A histidine stands out among the mostly small, hydrophobic and basic side chains of a largely helical site on a DUF3572 family protein from Sphingosinicellaceae. The binder modelled against it is a 115-residue nanobody. Both structures and outcomes are computed rather than measured, and changes in binding reflect how a structure predictor rates each variant's interface.

Target sequence: MGQGGHERTAPPAEGAANEAWDVLMLRALAVIVAEEHLRSRFLALTGYTPHDLVARAGRPDLRHAVADFLAGHEPDLRFVAARLGLEPRRLCAPC

Starting nanobody: QVQLVESGGGLVQAGGSLRLSCAASGFTDPILFVYWYRQAPGKEREWVAAILLVFDATEYADSVKGRFTISRDNAKNTVYLQMNSLKPEDTAVYYCYVISPRDYWGQGTQVTVSA

Predicted complex (target, then binder):
Amino acid sequence: MGQGGHERTAPPAEGAANEAWDVLMLRALAVIVAEEHLRSRFLALTGYTPHDLVARAGRPDLRHAVADFLAGHEPDLRFVAARLGLEPRRLCAPC
Amino acid sequence: QVQLVESGGGLVQAGGSLRLSCAASGFTDPILFVYWYRQAPGKEREWVAAILLVFDATEYADSVKGRFTISRDNAKNTVYLQMNSLKPEDTAVYYCYVISPRDYWGQGTQVTVSA
């Protein structure tokens, strides 16, 4: 089941006024990868390789790993949210 | 303004080759991920290939491994999908999907592989 991929064809059930959560997590991942210090910490904490990021891009486990990373590191959450133009709670509901 | 333009689709006989292009313009941030998806009539859109540009890391769906190759030309801000040994089951509309950090879909390009 190692299919990589990103699915955007289904509309979000409740996120019509907000972006779908899975899209937000991929956008957050893009910011993390672009910023060397966040990238290094994310890879270190998750144990993923860059190849794993490509292979898992369409899988829920990668998106959950992004969510966990943001929930556990408030300064990184705020940095990522600012780069996306969003309030931090959009990326981390328990925060 | 951001634009993604796919091109290179067409009609080809089985065993033939096509090269698709995804040309990006108007992006103010680096393009980080580029994915190719396809959708055949009556089927759900499926992932085909991806590249993470920061690392040149690539992945392919099992159905296309060994036949399709992603490449890029940074000077032209373009990603390519070289499709070799095409089969009738490769017939679909092919889309590029870009994350930077917002997501963008291209309009799609039709690939038709006749028996």

Numbering runs sequentially along each chain, not by an antibody scheme. At the start, the nanobody's CDR1 rests mainly on target L29, A30 and A34. CDR2 covers the histidine, H51, and its neighbors, while CDR3 lies near target L26, R27 and V31. All substitutions are in the binder, and each mutant is made from and compared with the current lead, initially the starting design.

## Mutant 1

In CDR3, P101 rests on target V31 and L84, and R102 sits near the like-charged target R27. What do P101A and R102N do?

Together they are predicted to be neutral, and the lead stays. The pose shifts: A101 only grazes target R27, N102 has no steady partner, and binder R45 meets target P11. Relief from repulsion may offset the lost proline packing.

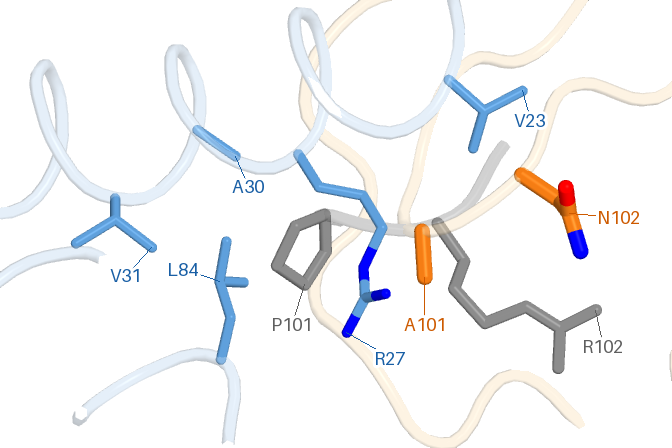
P101A and R102N near target R27, V31 and L84, with old side chains gray, new ones orange and target residues blue. Dashes in these pictures mark polar contacts in a single prediction; the discussion ignores those that don't recur across predictions.

## Mutant 2

Y97 in CDR3 has no steady target contact, while R102 faces target R27. How do Y97A and R102E fare?

Computed binding goes down, and no reliable pose emerges. Glutamate might be expected to suit an arginine neighbor, so the contacts leave this result unexplained.

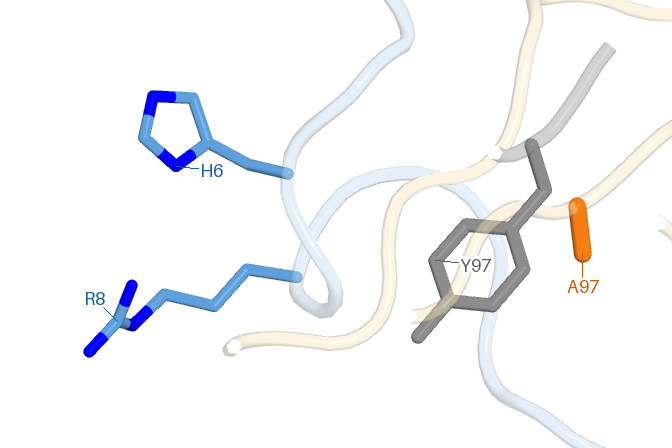
Y97A with target H6 and R8.

## Mutant 3

In CDR1, L32 lies against target A30 and A34, and F33 against target L29 and A30. What follows from L32F and F33T?

The mutant ranks lower, with its placement uncertain. Threonine may cover too little of this hydrophobic surface, or a ring at 32 may fit poorly.

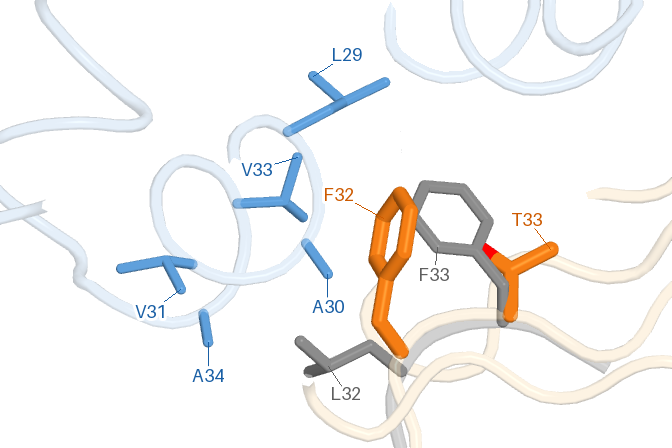
L32F and F33T beside target L29, A30 and A34.

## Mutant 4

D103 in CDR3 just brushes target V23 and R27, and Y97 has no lasting partner. What happens with Y97T and D103M?

The ranking hardly moves, so neither is kept. In a shifted pose, M103 packs against target P12, V23 and L26, binder W105 reaches target P12, and T97 makes no steady contact. The patch seems to accept a hydrophobic side chain, though without a net gain here.

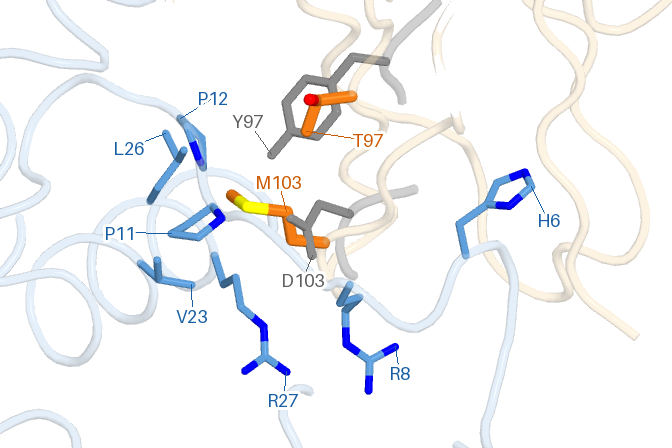
D103M and Y97T with target P12, V23, L26 and R27.

## Mutant 5

D29 in CDR1 has no steady contact, and binder A57 in CDR2 skims target P50, H51 and V54. Do D29S and A57Q matter?

The pair is predicted to weaken binding, and the model cannot place the nanobody confidently. Such sparse original contacts offer no clear cause.

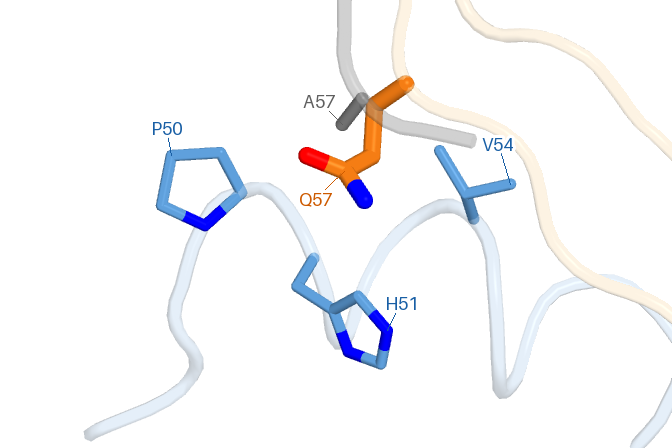
A57Q near target P50, H51 and V54.

## Mutant 6

Y35 in CDR1 touches target A57, and L52 in CDR2 sits on target L53 and V54. What is the effect of Y35F and L52S?

This mutant is inferior by the score and has no dependable pose. Phenylalanine keeps the ring, whereas serine gives up most of a hydrophobic side chain, making L52S the likelier cause.

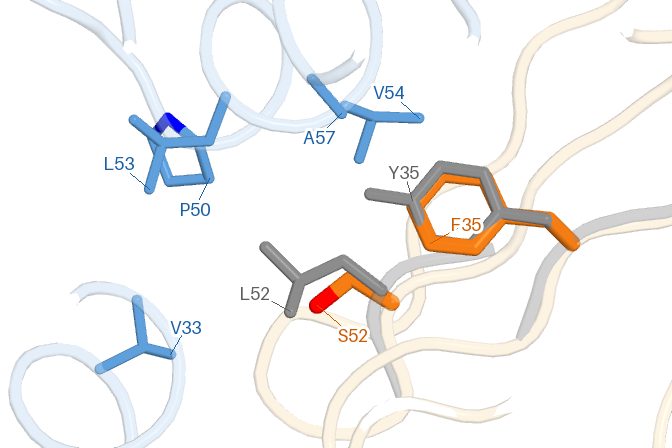
Y35F and L52S laid onto the earlier pose, near target L53, V54 and A57.

## Mutant 7

L32 contacts target A30 and A34. E59 in CDR2 hydrogen-bonds to target H51 and lies along target V54 and A55. How do L32R and E59R compare?

They are predicted to be deleterious, leaving the pose unresolved. Two long cations may be unwelcome at an arginine-rich site, and glutamate's hydrogen-bond acceptor is gone.

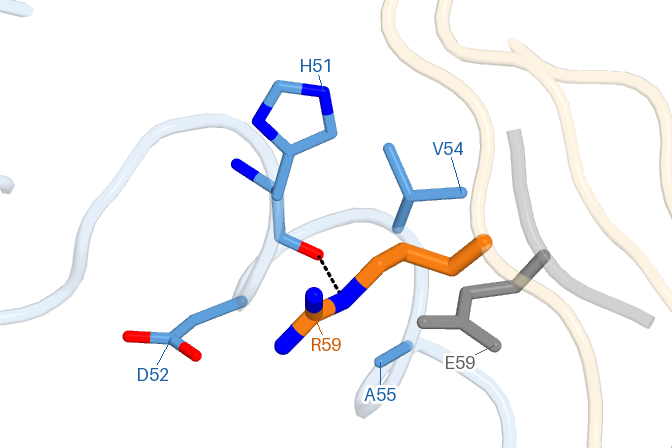
E59R beside target H51, V54 and A55.

## Mutant 8

Y35 meets target A57, and E59 meets target H51, V54 and A55. Where do Y35L and E59W leave the design?

It ranks lower, without a convincing pose. Tryptophan may be too bulky for a polar position against the helix, or leucine may poorly replace the ring at 35.

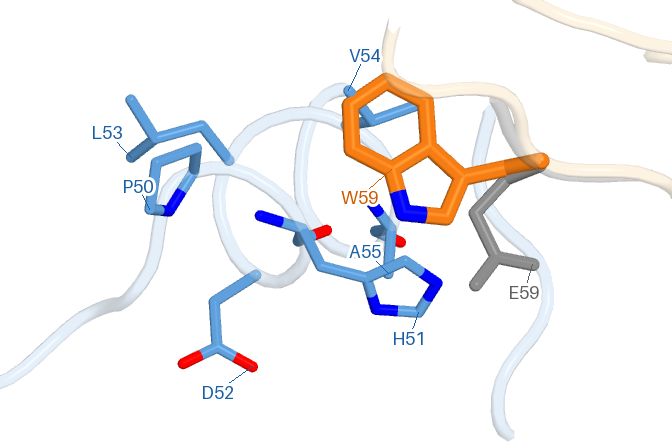
E59W laid onto the earlier pose, by target H51, V54 and A55.

## Mutant 9

F33 covers target L29 and A30, and R102 lies close to target R27. What comes of F33M and R102Y?

Computed binding falls, and the placement becomes uncertain. Flexible methionine may not reproduce the packing of a flat ring, although the tyrosine could also be responsible.

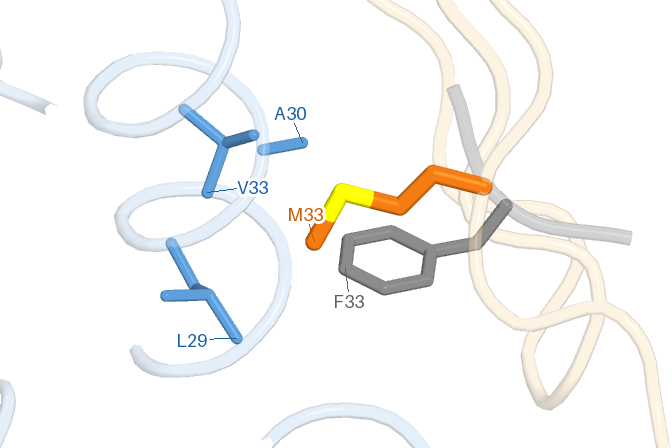
F33M with target L29, A30 and V33.

## Mutant 10

E59 hydrogen-bonds to target H51, while D103 makes only glancing contact with target V23 and R27. What do E59D and D103F bring?

They are predicted to strengthen binding, and this mutant becomes the current lead. The pose shifts. D59 trades the histidine for a salt bridge with target R8 and still touches target A55, while F103 packs against target V23, L26 and R27. Binder V54 also gains target R39, and binder F55 gains target L43. The ring plausibly suits the aliphatic patch and the arginine's stem, but either substitution could drive the gain.

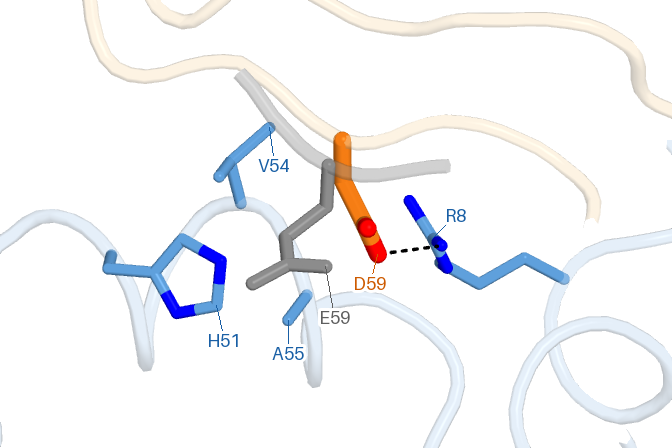
E59D with target R8, H51, V54 and A55.

## Mutant 11

In the new lead, T58 in CDR2 lightly touches target H51 and V54, and D59 pairs with target R8. What about T58L and D59Q?

The mutant ranks lower and yields no trustworthy pose. Glutamine cannot form the salt bridge, but replacing threonine may instead disturb the backbone beside the helix.

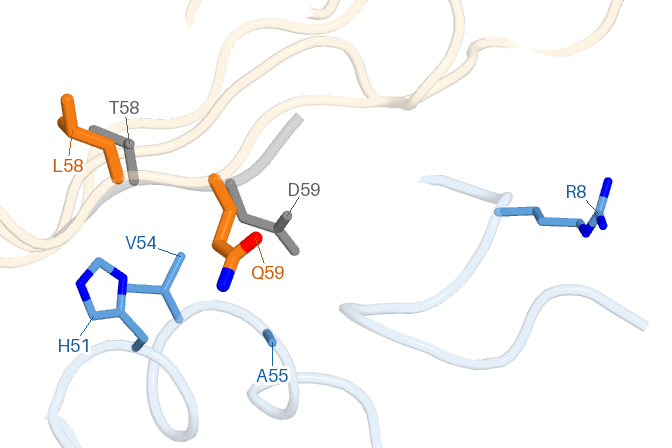
T58L and D59Q near target R8, H51 and V54.

## Mutant 12

D29 now forms a salt bridge with target R83, and I51 in CDR2 grazes target V54. How does the design respond to D29Y and I51P?

Computed binding drops sharply, with no reliable pose. Tyrosine removes the charge pair, and proline, lacking a backbone NH, may distort the strand leading into CDR2.

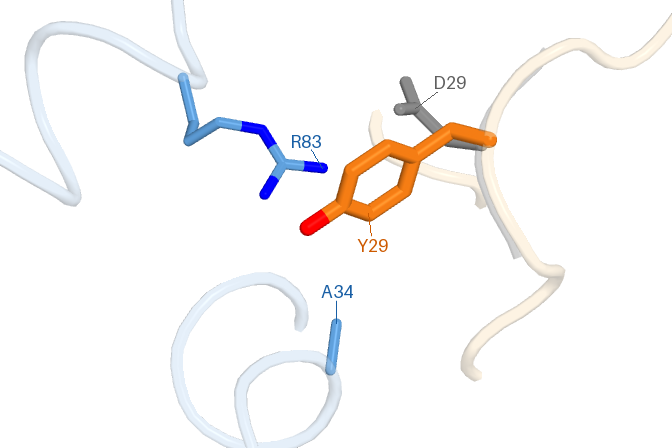
D29Y laid onto the earlier pose, near target A34 and R83.

## Mutant 13

F55 in CDR2 lies across target R39, L43 and P50, and Y97 now rests on target P11. What results from F55N and Y97R?

The pair is predicted to be strongly deleterious, and the pose is undetermined. Both substitutions replace a ring lying on a proline with a polar group, probably sacrificing nonpolar packing.

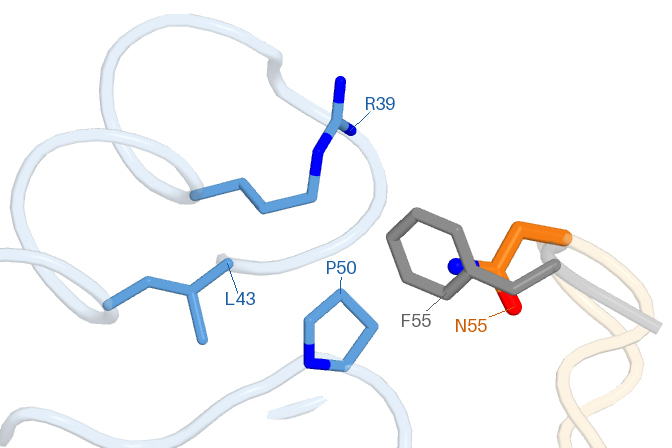
F55N with target R39, L43 and P50.

## Mutant 14

L32 sits on target A30 and A34, and P101 on target V31. What do L32Q and P101A do together?

Computed binding goes up by a large margin, and both enter the current lead. Q32 spans target A30, V33 and A34. A101 makes a backbone hydrogen bond to target R27, which binder I99 now also contacts. Removing proline frees an NH and loosens the backbone, which may allow that bond. P101A brought no gain in mutant 1, however, so Q32 or the altered surroundings may matter too.

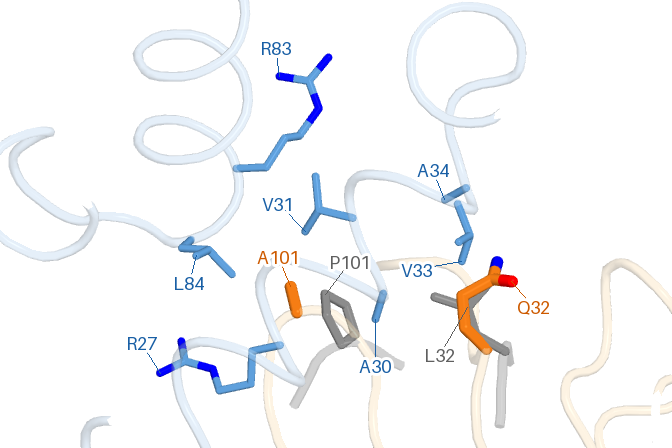
L32Q and P101A among target R27, A30, V31, V33 and A34.

## Mutant 15

Binder A57 touches target P50, and D59 contacts target R8 and A55. Do A57Q and D59Q change the ranking?

It stays about the same, and the lead is retained. Q57 spreads over target P50, H51 and V54, while Q59 keeps target A55 but loses the salt bridge. That bridge appears dispensable here, perhaps offset by the added packing. Each glutamine appeared in a lower-ranked pair earlier, so its partner or background probably mattered.

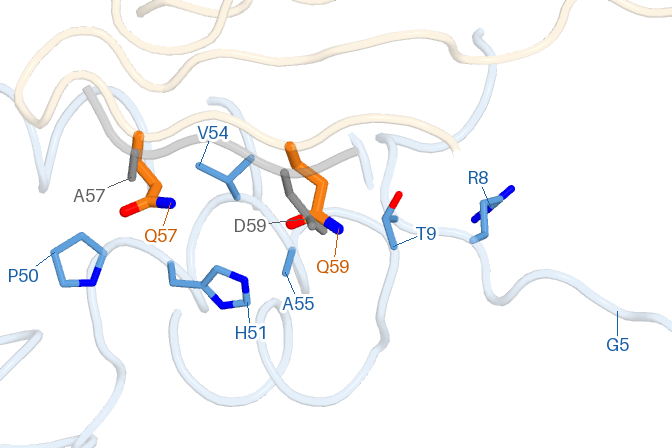
A57Q and D59Q with target R8, P50, H51, V54 and A55.

## Mutant 16

Y35 now only brushes target A57, as R102 does target R27. How do Y35F and R102N fare in this setting?

The mutant is superior by the score and takes over as the current lead. F35 packs against target P11 and A57, and N102 hydrogen-bonds to target R27. Binder Y97 and W105 lose target P11, and binder F33 loses target A30. Dropping the hydroxyl may suit these nonpolar neighbors, while asparagine offers the arginine an uncharged partner. The credit cannot be divided, but the result adds to the suspicion of L52S in mutant 6.

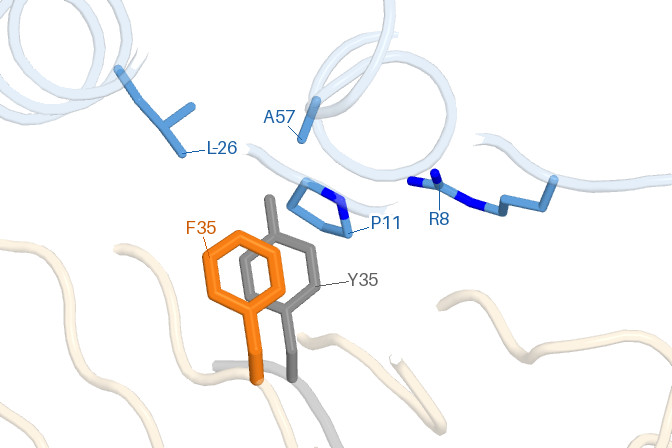
Y35F with target R8, P11, L26 and A57.

## Mutant 17

F33 now lies on target L26 and L29, and I51 still skims target V54. What is expected of F33L and I51P?

They are predicted to weaken binding greatly, with no settled pose. Both mutants containing I51P fall steeply, suggesting a backbone problem, though losing the ring at 33 may contribute.

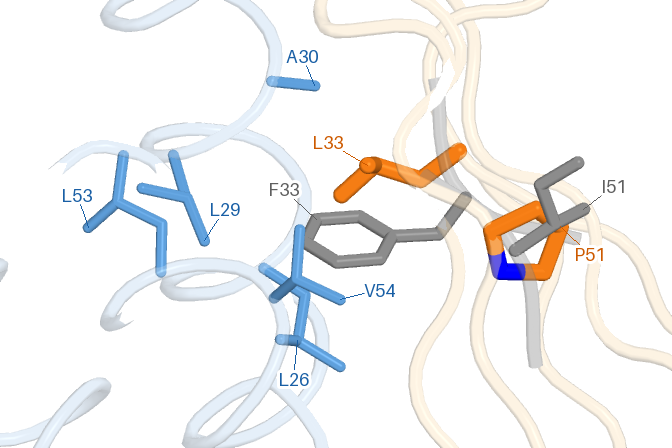
F33L and I51P near target L26, L29 and V54.

## Mutant 18

Binder A57 is just within reach of target P50, H51 and V54. D59 bridges to target R8 and lies on target V54 and A55. What follows from A57S and D59E?

The change is predicted to be neutral, so the lead stands. S57 rests on target V54, and E59 keeps the packing but hydrogen-bonds to target H51 instead of pairing with R8. Binder N102 loses its bond to target R27. Position 59 seems able to use either polar partner.

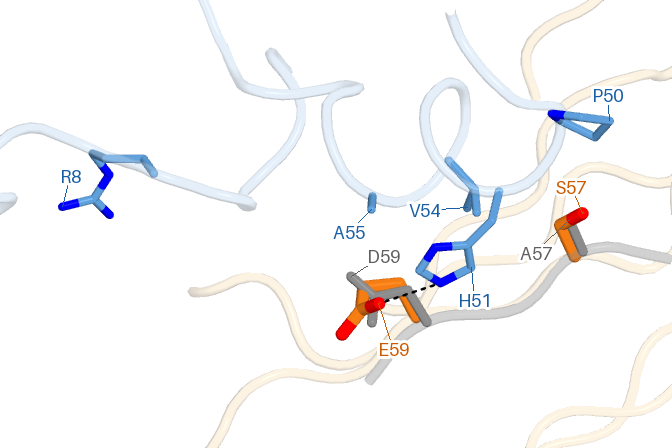
A57S and D59E with target R8, H51 and V54.

## Mutant 19

L52 contacts target L53, and binder A57 lightly touches target P50, H51 and V54. What happens with L52W and A57F?

The mutant ranks far lower, and no credible pose is found. Two large rings probably crowd the space between CDR2 and the helix.

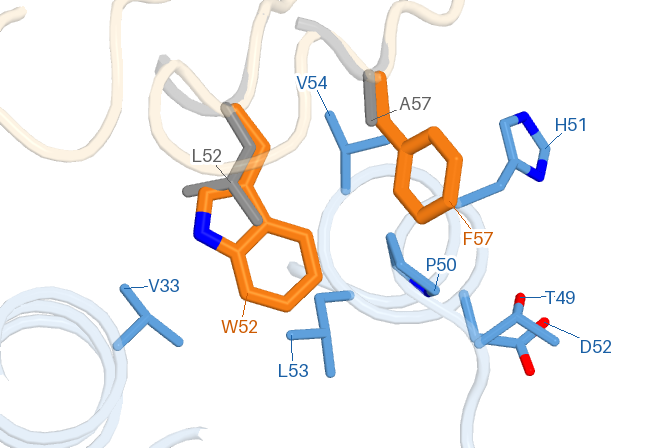
L52W and A57F laid onto the earlier pose, by target P50, H51, L53 and V54.

## What the predictions favor

The best design is mutant 16, which carries L32Q, Y35F, E59D, P101A, R102N and D103F. It ranks far above the start and has a confidently predicted interface.

Final sequence: QVQLVESGGGLVQAGGSLRLSCAASGFTDPIQFVFWYRQAPGKEREWVAAILLVFDATDYADSVKGRFTISRDNAKNTVYLQMNSLKPEDTAVYYCYVISANFYWGQGTQVTVSA

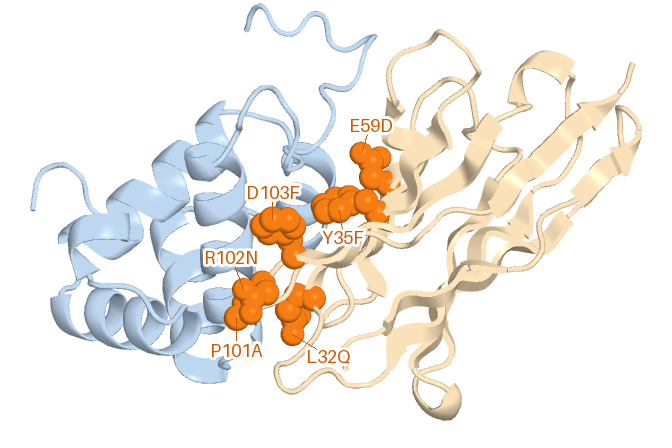
The final complex, with the target pale blue, the binder pale orange and side chains that differ from the start as orange spheres.

Because substitutions came in pairs, the preferences at single positions are inferences. The predictions favor a hydrophobic core: binder F33 on target L26 and L29, L52 on target L53, F55 on target R39 and P50, and I99 on target L26 and R27. Every mutant that replaces F33, L52 or F55 ranks lower. Phenylalanine also suits position 35, against target P11 and A57, and position 103, which ends up against target E14 and V23. The framework helps hold the target's N-terminal loop, with binder Y37 hydrogen-bonding to the backbone of P11 and W47 lying on R8, A10 and P11.

Around this core, the favored design has glutamine at 32, along target A30, V33 and A34, and meets target R27 with the backbone of A101 and the uncharged side chain of N102. Position 59 accepts aspartate, glutamate or, alongside Q57, glutamine. Position 57 tolerates alanine, serine or glutamine in the later leads.

The predictions argue against proline at 51, large rings at 52, 57 or 59, and added arginines at 32, 59 or 97, each seen only in lower-ranked pairs.